Student: The target is a minor tail protein, or perhaps one domain of it. Its sequence: MGELDFTQWLSVASLIIGGGGGLYVLISSIVTKFGKGPAERQTEVEFGVGILQQQLTRAAEESKRWLEIEQFLREELRKSESDKDRVEDLLRKANAQILSLQRERNELINRQTLLVAKFTRGEQITLADIIGQPGIQKDLDQLEETLAS
The binder is a 94-residue minibinder. Its starting sequence: MDIEERLEKLKEEAKDNKKELKKLAKIVEKNFRAAKKKAKKGGGDDDDDDDIVADLFAELARLVKKLKKKNDRLYAALQRIEEEYRRQQRRRRR

Modelled complex:
Amino acid sequence: MGELDFTQWLSVASLIIGGGGGLYVLISSIVTKFGKGPAERQTEVEFGVGILQQQLTRAAEESKRWLEIEQFLREELRKSESDKDRVEDLLRKANAQILSLQRERNELINRQTLLVAKFTRGEQITLADIIGQPGIQKDLDQLEETLAS
Amino acid sequence: MDIEERLEKLKEEAKDNKKELKKLAKIVEKNFRAAKKKAKKGGGDDDDDDDIVADLFAELARLVKKLKKKNDRLYAALQRIEEEYRRQQRRRRR
């Protein structure tokens, strides 16, 4: 169960980190766009009404740009929190994997001990004597499945 | 415990597990050789049992080897997680 496919987890982590690289490019693009500003239509402005319309247009464009910046910054904050959560999740899964590996190691040690008893003493050790212990029965099922492979 | 401490602890546990698996591999190999020698010298019913035991030790050796490989993959995964964490930290320090 937990020993499967660290490559799969590494692939998912790589996708998230690749998304972080795209963040840097997007920020750089926005900084560049700010330097240029919108095209001015001042040479076509007429009295009173034209000036007011241009001011309203500029205000709308500025509001739109600030909204776009706010949305971009909110998304980047969400990605940064997701990156932290991802590393913590990967570490939790890695911890579960090492515990699983330690349990498998202990199962192999137990089988080695049983085989040595049979080998050196000729004693007949039955699985029934071992299986009577509640915590061992699951481990023996796993060992039998492994032996069948 | 912070992320760096968790990483270092897990890396140390993987290293310790590798050492334990190396010890187990040596013990299983020694017992395989002893069982093989006993089966070669013996005869009769005990000889058949010794062949079965030697085969079981051989299978156990294969399982230990597979587990060592899984442990090495876990250690490599921990190193990659550490590399990605350090990249994230470099981006935040800008």
How does it sit?

Tutor: Two binder helices lie along the target's long helix, with the second also reaching the loop and short helix beyond it. Down the middle, binder leucines such as Leu60, Leu67 and Leu74 pack on target residues like Leu101 and Leu108. At one end Phe57 meets the target's Phe119; at the other, the binder's Arg91 pairs with the target's Asp83. Every pose here, and every rise, fall or tie in binding, is a computed estimate, not a measurement.

Student: Does A34F with K70N and N71W compromise binding relative to the parent?

Tutor: Yes, it is predicted to compromise it, so the parent stays. Phe34, on helix one, packs on the target's Phe119, and Trp71, on helix two, reaches Ile98, Leu101 and Gln102. But Lys70 had a salt bridge with the target's Glu104, and Asn70 touches Leu140 instead. Losing that charge pair may outweigh the added aromatic contact.

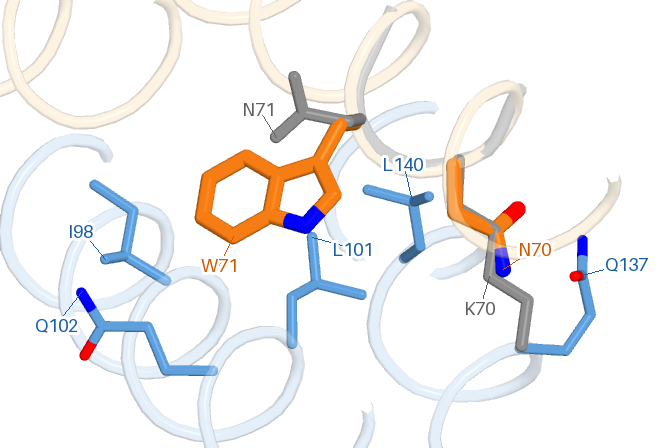
Close-up of K70N and N71W, with the old side chains in gray, the new ones in orange and the target's Ile98, Leu101, Gln102, Gln137 and Leu140 in blue. Each close-up shows one of several predicted models, with close polar atoms joined by dashes; the discussion ignores those that don't recur across predictions.

Student: So if I introduce I52R, V53A and E59N, all on helix two, does binding go down?

Tutor: No, it's predicted to go up, and this mutant becomes the parent. The contacts don't say why: Val53 packed on the target's Phe119 and Ala53 only grazes it, while positions 52 and 59 have no steady target contact before or after.

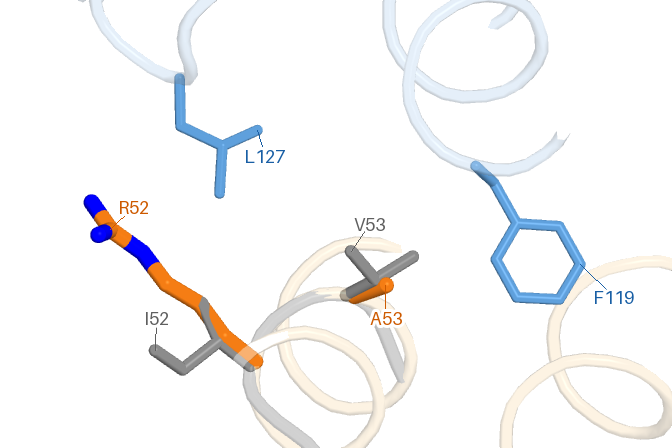
Close-up of I52R and V53A, with the target's Phe119 and Leu127.

Student: I'm tempted to drop K38A, D48E and Q88I from the panel. Would that mean missing a better binder?

Tutor: No, the model has it binding about the same, so the parent is unchanged. Ala38 gives up Lys38's packing on the target's Phe119. Ile88 still packs on Asp83 but can't keep Gln88's hydrogen bond to that residue's backbone. Residue 48 touches nothing steadily. Those lost contacts probably contribute little.

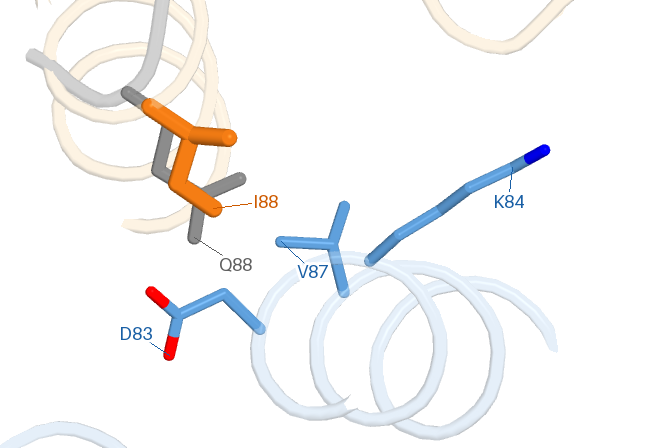
Close-up of Q88I, with the target's Asp83, Lys84 and Val87.

Student: Would R6I, L7E and R91E together be considered an affinity-maturing change?

Tutor: No, the prediction is that it erodes affinity, and the parent stands. On helix one, Ile6 and Glu7 still pack on the target's Leu91, as Arg6 and Leu7 did. On helix two, Arg91's salt bridge with Asp83 is replaced by a glutamate facing that same acid. Like charges repel, which is a likely part of the loss, though the three substitutions were only tried together.

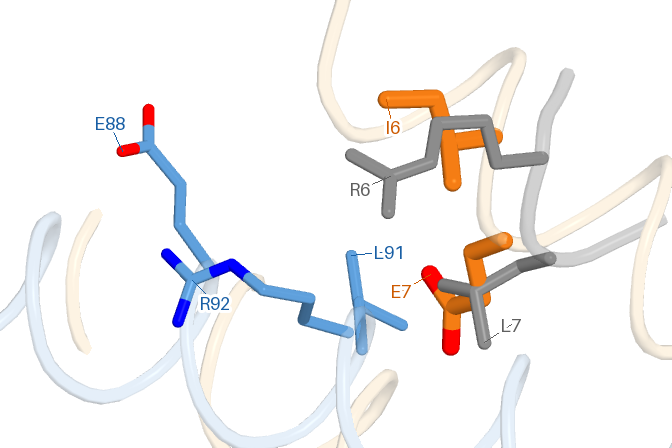
Close-up of R6I and L7E, with the target's Glu88, Leu91 and Arg92.

Student: Does the D49N, L63D, L74V variant still hold onto the target as well as before?

Tutor: Yes, and even better by prediction, so it is the new parent. All three sit on helix two. Asp49 had no steady contact; Asn49's side chain hydrogen-bonds to the backbone of the target's Glu123 and Ile125. Asp63 keeps Leu63's packing on Leu108 and adds a salt bridge with Arg111. Val74 holds Ile98 and Leu101 but loses Ala94 and Gln97. The new polar contacts plausibly help, but no single substitution can claim the gain.

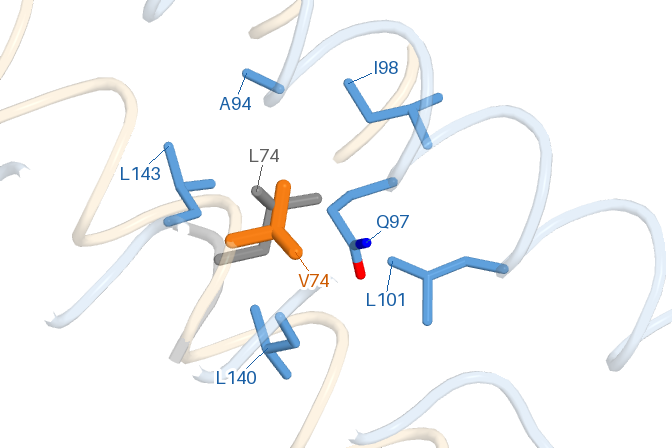
Close-up of L74V, with the target's Ala94, Gln97, Ile98, Leu101, Leu140 and Leu143.

Student: True or false: with L10S, N17L and L56A, the binder no longer binds the target as well as the parent.

Tutor: False; it's modelled as binding just as well, and the parent is kept. Ser10 trades Leu10's packing on Asn95 and Ile98 for a hydrogen bond to Asn95. Leu17 swaps a hydrogen bond to Arg105 for packing on Arg105 and Leu101. Ala56, on helix two, still packs on Leu115 and Ile130 but loses Ile125. Gains and losses may simply cancel.

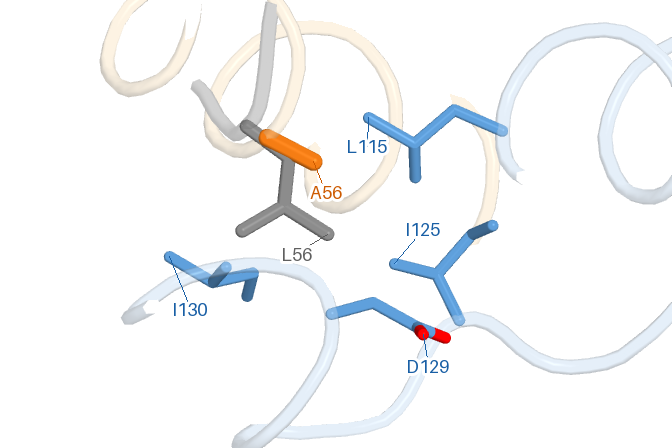
Close-up of L56A, with the target's Leu115, Ile125, Asp129 and Ile130.

Student: Does L21G with L24Q and L56M compromise binding relative to the parent?

Tutor: No, it is expected to match it, so nothing is carried forward. Gly21 has no side chain to pack on the target's Arg105 as Leu21 did. Gln24 loses Gln112 but keeps Leu108 and Ile109, adding hydrogen bonds to Arg105 and to Leu108's backbone. Met56 keeps Leu115 and Ile130 without Ile125. The polar gains at 24 may offset the packing lost.

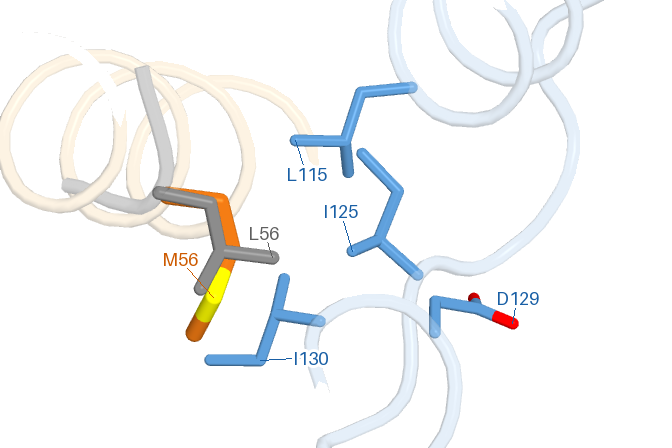
Close-up of L56M, with the target's Leu115, Ile125, Asp129 and Ile130.

Student: So if I introduce L10A, E13L and R80I, does binding go down?

Tutor: No, it's predicted to hold steady, and the parent remains. Ala10 is too short to do more than brush the target's Asn95 and Ile98, while Leu13, one turn along helix one, now packs on Ile98. Ile80, on helix two, loses Arg80's contact with Leu147. Leu13 may cover for the shortened residue 10.

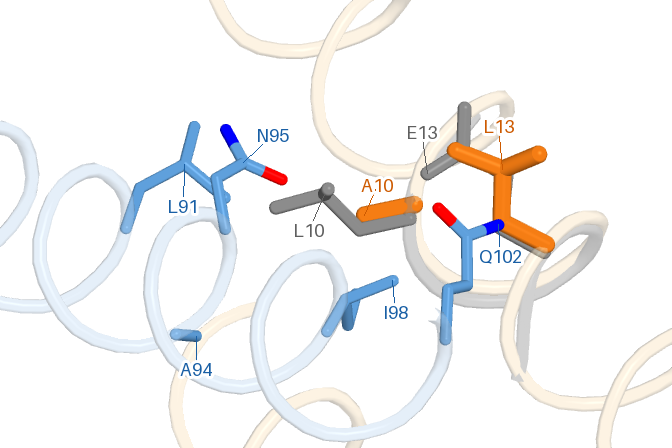
Close-up of L10A and E13L, with the target's Leu91, Ala94, Asn95, Ile98 and Gln102.

Student: I'm tempted to drop I3L, D55L and L56A from the panel. Would that mean missing a better binder?

Tutor: Yes, keep it; it is predicted to bind better and becomes the parent. Leu3 packs on the target's Glu88 and Leu91, without Ile3's contact with Val87. Asp55 touched nothing steadily, whereas Leu55 packs on Ile130. Ala56 again gives up only Ile125, and Asn59 now hydrogen-bonds to Ile130's backbone. L56A came out level in its earlier set, so swapping an idle acid for a greasy Leu55 is a plausible source of the gain, though not an isolated one.

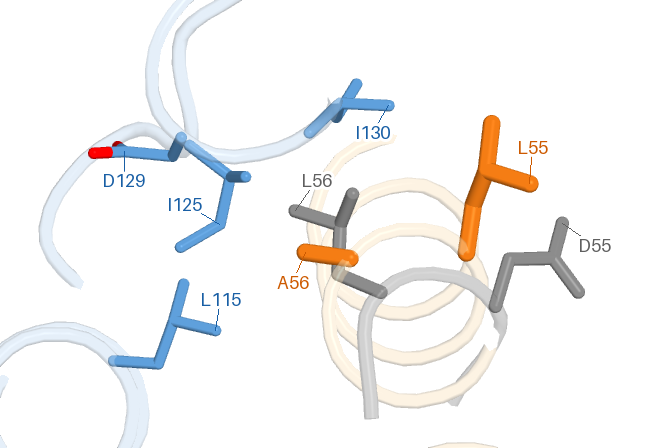
Close-up of D55L and L56A, with the target's Leu115, Ile125, Asp129 and Ile130.

Student: Would N17L, K38A and Q88I be considered an affinity-maturing change?

Tutor: No, computed affinity stays flat, so the parent holds. Leu17 again replaces a hydrogen bond to the target's Arg105 with packing on Leu101 and Arg105. Ala38 still reaches Phe119, and Ile88 keeps Asp83 but not the hydrogen bond to its backbone. These positions look tolerant of the switch from polar to greasy.

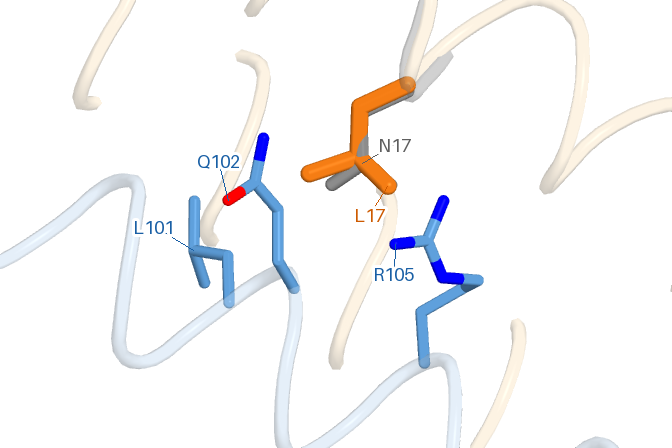
Close-up of N17L, with the target's Leu101, Gln102 and Arg105.

Student: Does the L10A, R52K, V74S variant still hold onto the target as well as before?

Tutor: Yes, just as well, according to the model, though no better, so the parent stays. Lys52 keeps Arg52's packing on the target's Ile125 and Ile130 and the same positive charge. Ala10 barely reaches its neighbors. Ser74 exchanges Val74's packing on Gln97, Ile98 and Leu101 for a hydrogen bond to Gln97, which may compensate.

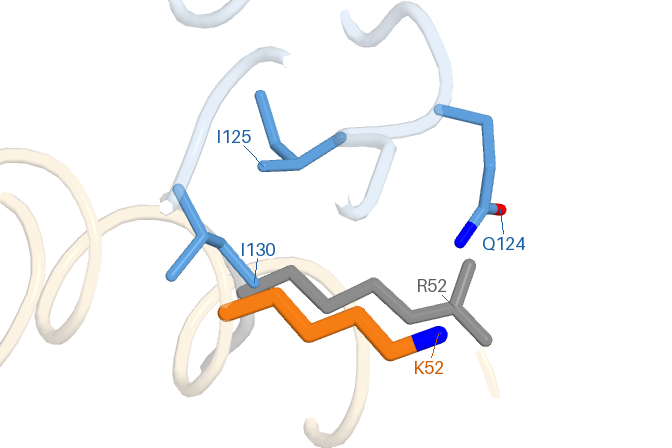
Close-up of R52K, with the target's Gln124, Ile125 and Ile130.

Student: True or false: with L3N, L10T and I27N, all on helix one, the binder no longer binds the target as well as the parent.

Tutor: False; the prediction is a tie, and the parent is retained. Asn3 still packs on the target's Glu88 and Leu91 and adds Val87. Thr10 keeps Asn95 but loses Ile98, and Asn27 only skims Gln112, where Ile27 packed. These helix-one spots seem not to depend on greasy side chains.

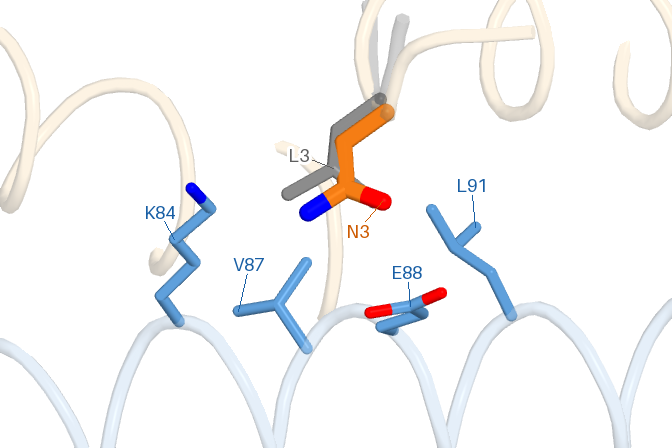
Close-up of L3N, with the target's Lys84, Val87, Glu88 and Leu91.

Student: Does E20D with L24I and N71F compromise binding relative to the parent?

Tutor: No, it should match it, so the parent is unchanged. Asp20 is shorter than Glu20 but carries the same charge and keeps the salt bridge with the target's Arg105. Ile24 holds Ile109 and Gln112 without Leu108. Phe71, on helix two, packs on Leu101 just as Asn71 did. Such conservative swaps at 20 and 24 plausibly change little.

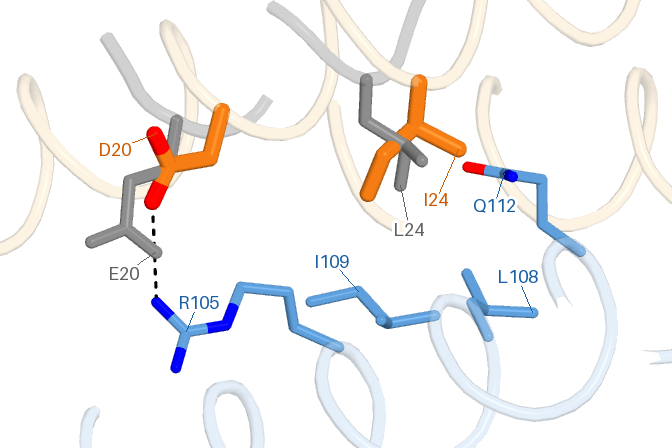
Close-up of E20D and L24I, with the target's Arg105, Leu108, Ile109 and Gln112.

Student: So if I introduce L7F, L60F and L78H, does binding go down?

Tutor: Yes, it's predicted to drop by a large margin, and the parent stays. The listed contacts don't explain it. Phe7 still packs on the target's Leu91, and Phe60 still packs on Leu108, Arg111 and Gln112. His78 loses only a faint touch on Leu91 and Ala94. Perhaps the bulkier rings fit poorly, but that is a guess.

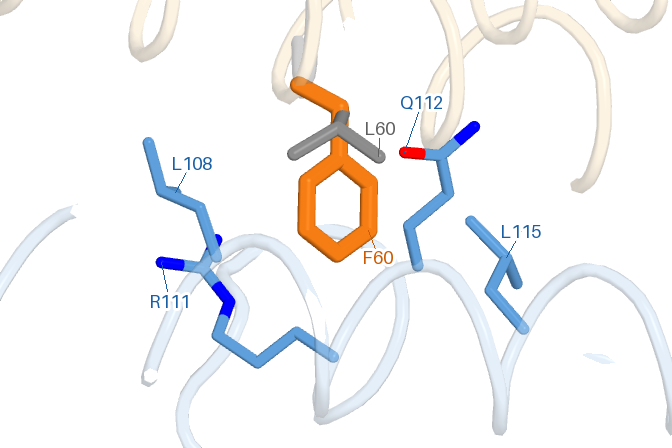
Close-up of L60F, with the target's Leu108, Arg111, Gln112 and Leu115.

Student: I'm tempted to drop E13T, A56V and L67A from the panel. Would that mean missing a better binder?

Tutor: No, drop it; binding is predicted to decline. Thr13 gains packing on the target's Ile98, and Val56 adds Ile125 and Asp129 to Ala56's Leu115 and Ile130. Leu67, midway along helix two, packed on Leu101, Glu104, Arg105 and Leu108, while Ala67 only brushes three of them. Losing that greasy bulk is the likeliest cost, though it wasn't tested alone. The parent carries on.

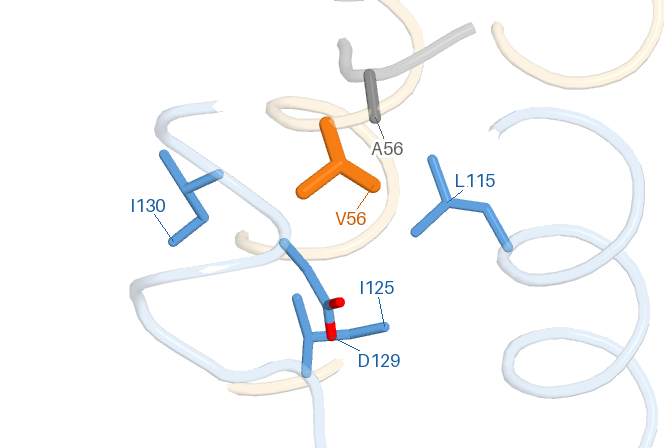
Close-up of A56V, with the target's Leu115, Ile125, Asp129 and Ile130.

Student: Would A14E, N59V and D63K be considered an affinity-maturing change?

Tutor: No, affinity is expected to stay flat, so the parent remains. Glu14 touches nothing steadily, as Ala14 did. Val59 packs on the target's Ile130 instead of hydrogen-bonding to its backbone. Lys63 can't pair with Arg111 as Asp63 did, but it packs on Leu108 and hydrogen-bonds to Ile131's backbone. The new contacts may make up for the old.

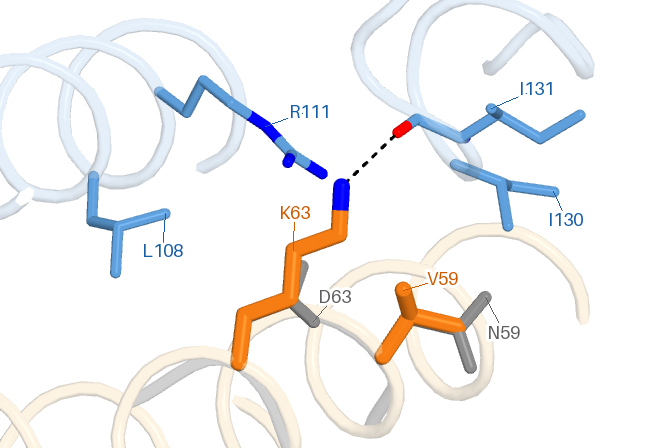
Close-up of N59V and D63K, with the target's Leu108, Arg111, Ile130 and Ile131.

Student: Does the L24E, N49E, A53K variant still hold onto the target as well as before?

Tutor: No, it is predicted to hold on less well, and the parent stays. Glu24 keeps the target's Ile109 and Gln112 but loses Leu108. Glu49 keeps its hydrogen bond to Ile125's backbone but loses the one to Glu123's. Lys53 still packs on Phe119 and Ile125. Placing charges against largely greasy surface probably costs something, though which substitution matters most is unknown.

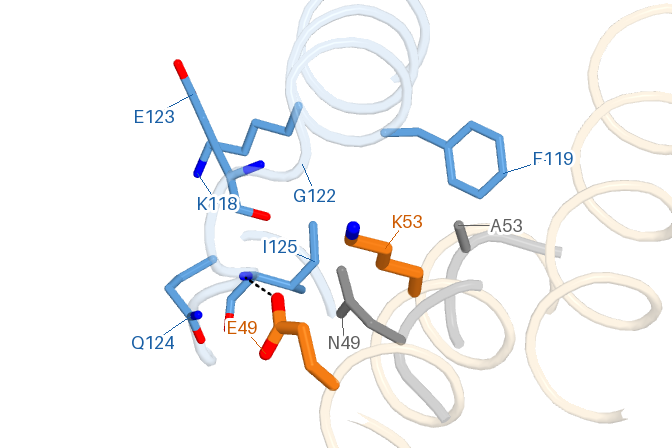
Close-up of N49E and A53K, with the target's Lys118, Phe119, Gly122, Glu123, Gln124 and Ile125.

Student: True or false: with A14L, F57Q and Y85L, the binder no longer binds the target as well as the parent.

Tutor: False; it's predicted to bind just as well, so the parent is kept. Gln57 gives up Phe57's packing on the target's Leu115, Val116 and Phe119 for a hydrogen bond to Gln112. Leu14 gains packing on Ile98, while Leu85 loses Tyr85's faint touch on Val87. Leu14's new contact may help offset the missing aromatic ring.

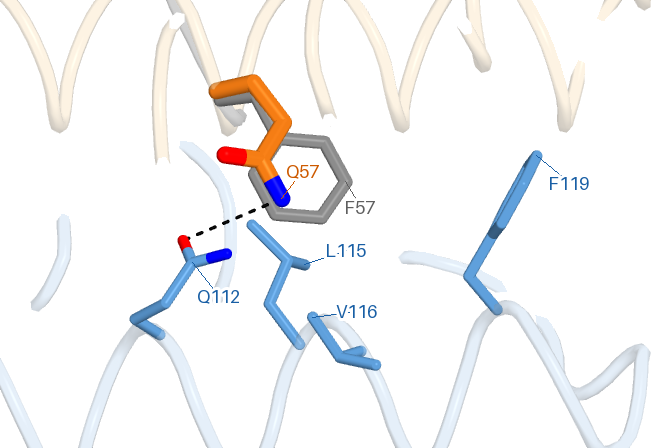
Close-up of F57Q, with the target's Gln112, Leu115, Val116 and Phe119.

Student: So which design is the overall best?

Tutor: The parent set by I3L, D55L and L56A, which also carries I52R, V53A, E59N, D49N, L63D and L74V. It is predicted to bind far better than the starting design, in a confidently modelled pose. Its sequence: MDLEERLEKLKEEAKDNKKELKKLAKIVEKNFRAAKKKAKKGGGDDDDNDDRAALAFANLARDVKKLKKKNDRVYAALQRIEEEYRRQQRRRRR

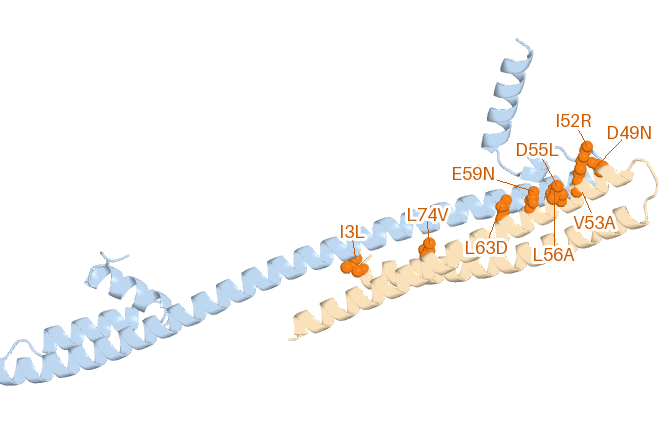
The whole final complex, with the target in pale blue, the binder in pale orange and the side chains that differ from the start as orange spheres.

Student: What does this target want from a binder, then?

Tutor: The predictions favor a greasy stripe on helix two against the target's long helix. Keep leucine at 60 and 67: the sets with L60F and L67A both lose, though neither was tested alone. Leucine at 7 is also the safer choice, since the sets with glutamate or phenylalanine there lose too.

Around that stripe, match charge. Lys70 facing the target's Glu104 and Arg91 facing Asp83 look worth keeping, and a glutamate at 91 is best avoided. Asp63 suits Arg111, although lysine there ties. Near the far loop, Asn49 reaches backbone, small Ala53 sits in a winning set, and Leu55 adds grease against Ile130. Avoid putting charges at 24, 49 and 53 together.

Other positions are forgiving: 3, 10, 17, 38 and 88 accept quite different side chains with no predicted loss, and even Phe57 can become glutamine in a set that ties. Since substitutions always came in threes, treat each preference as a lead to test singly.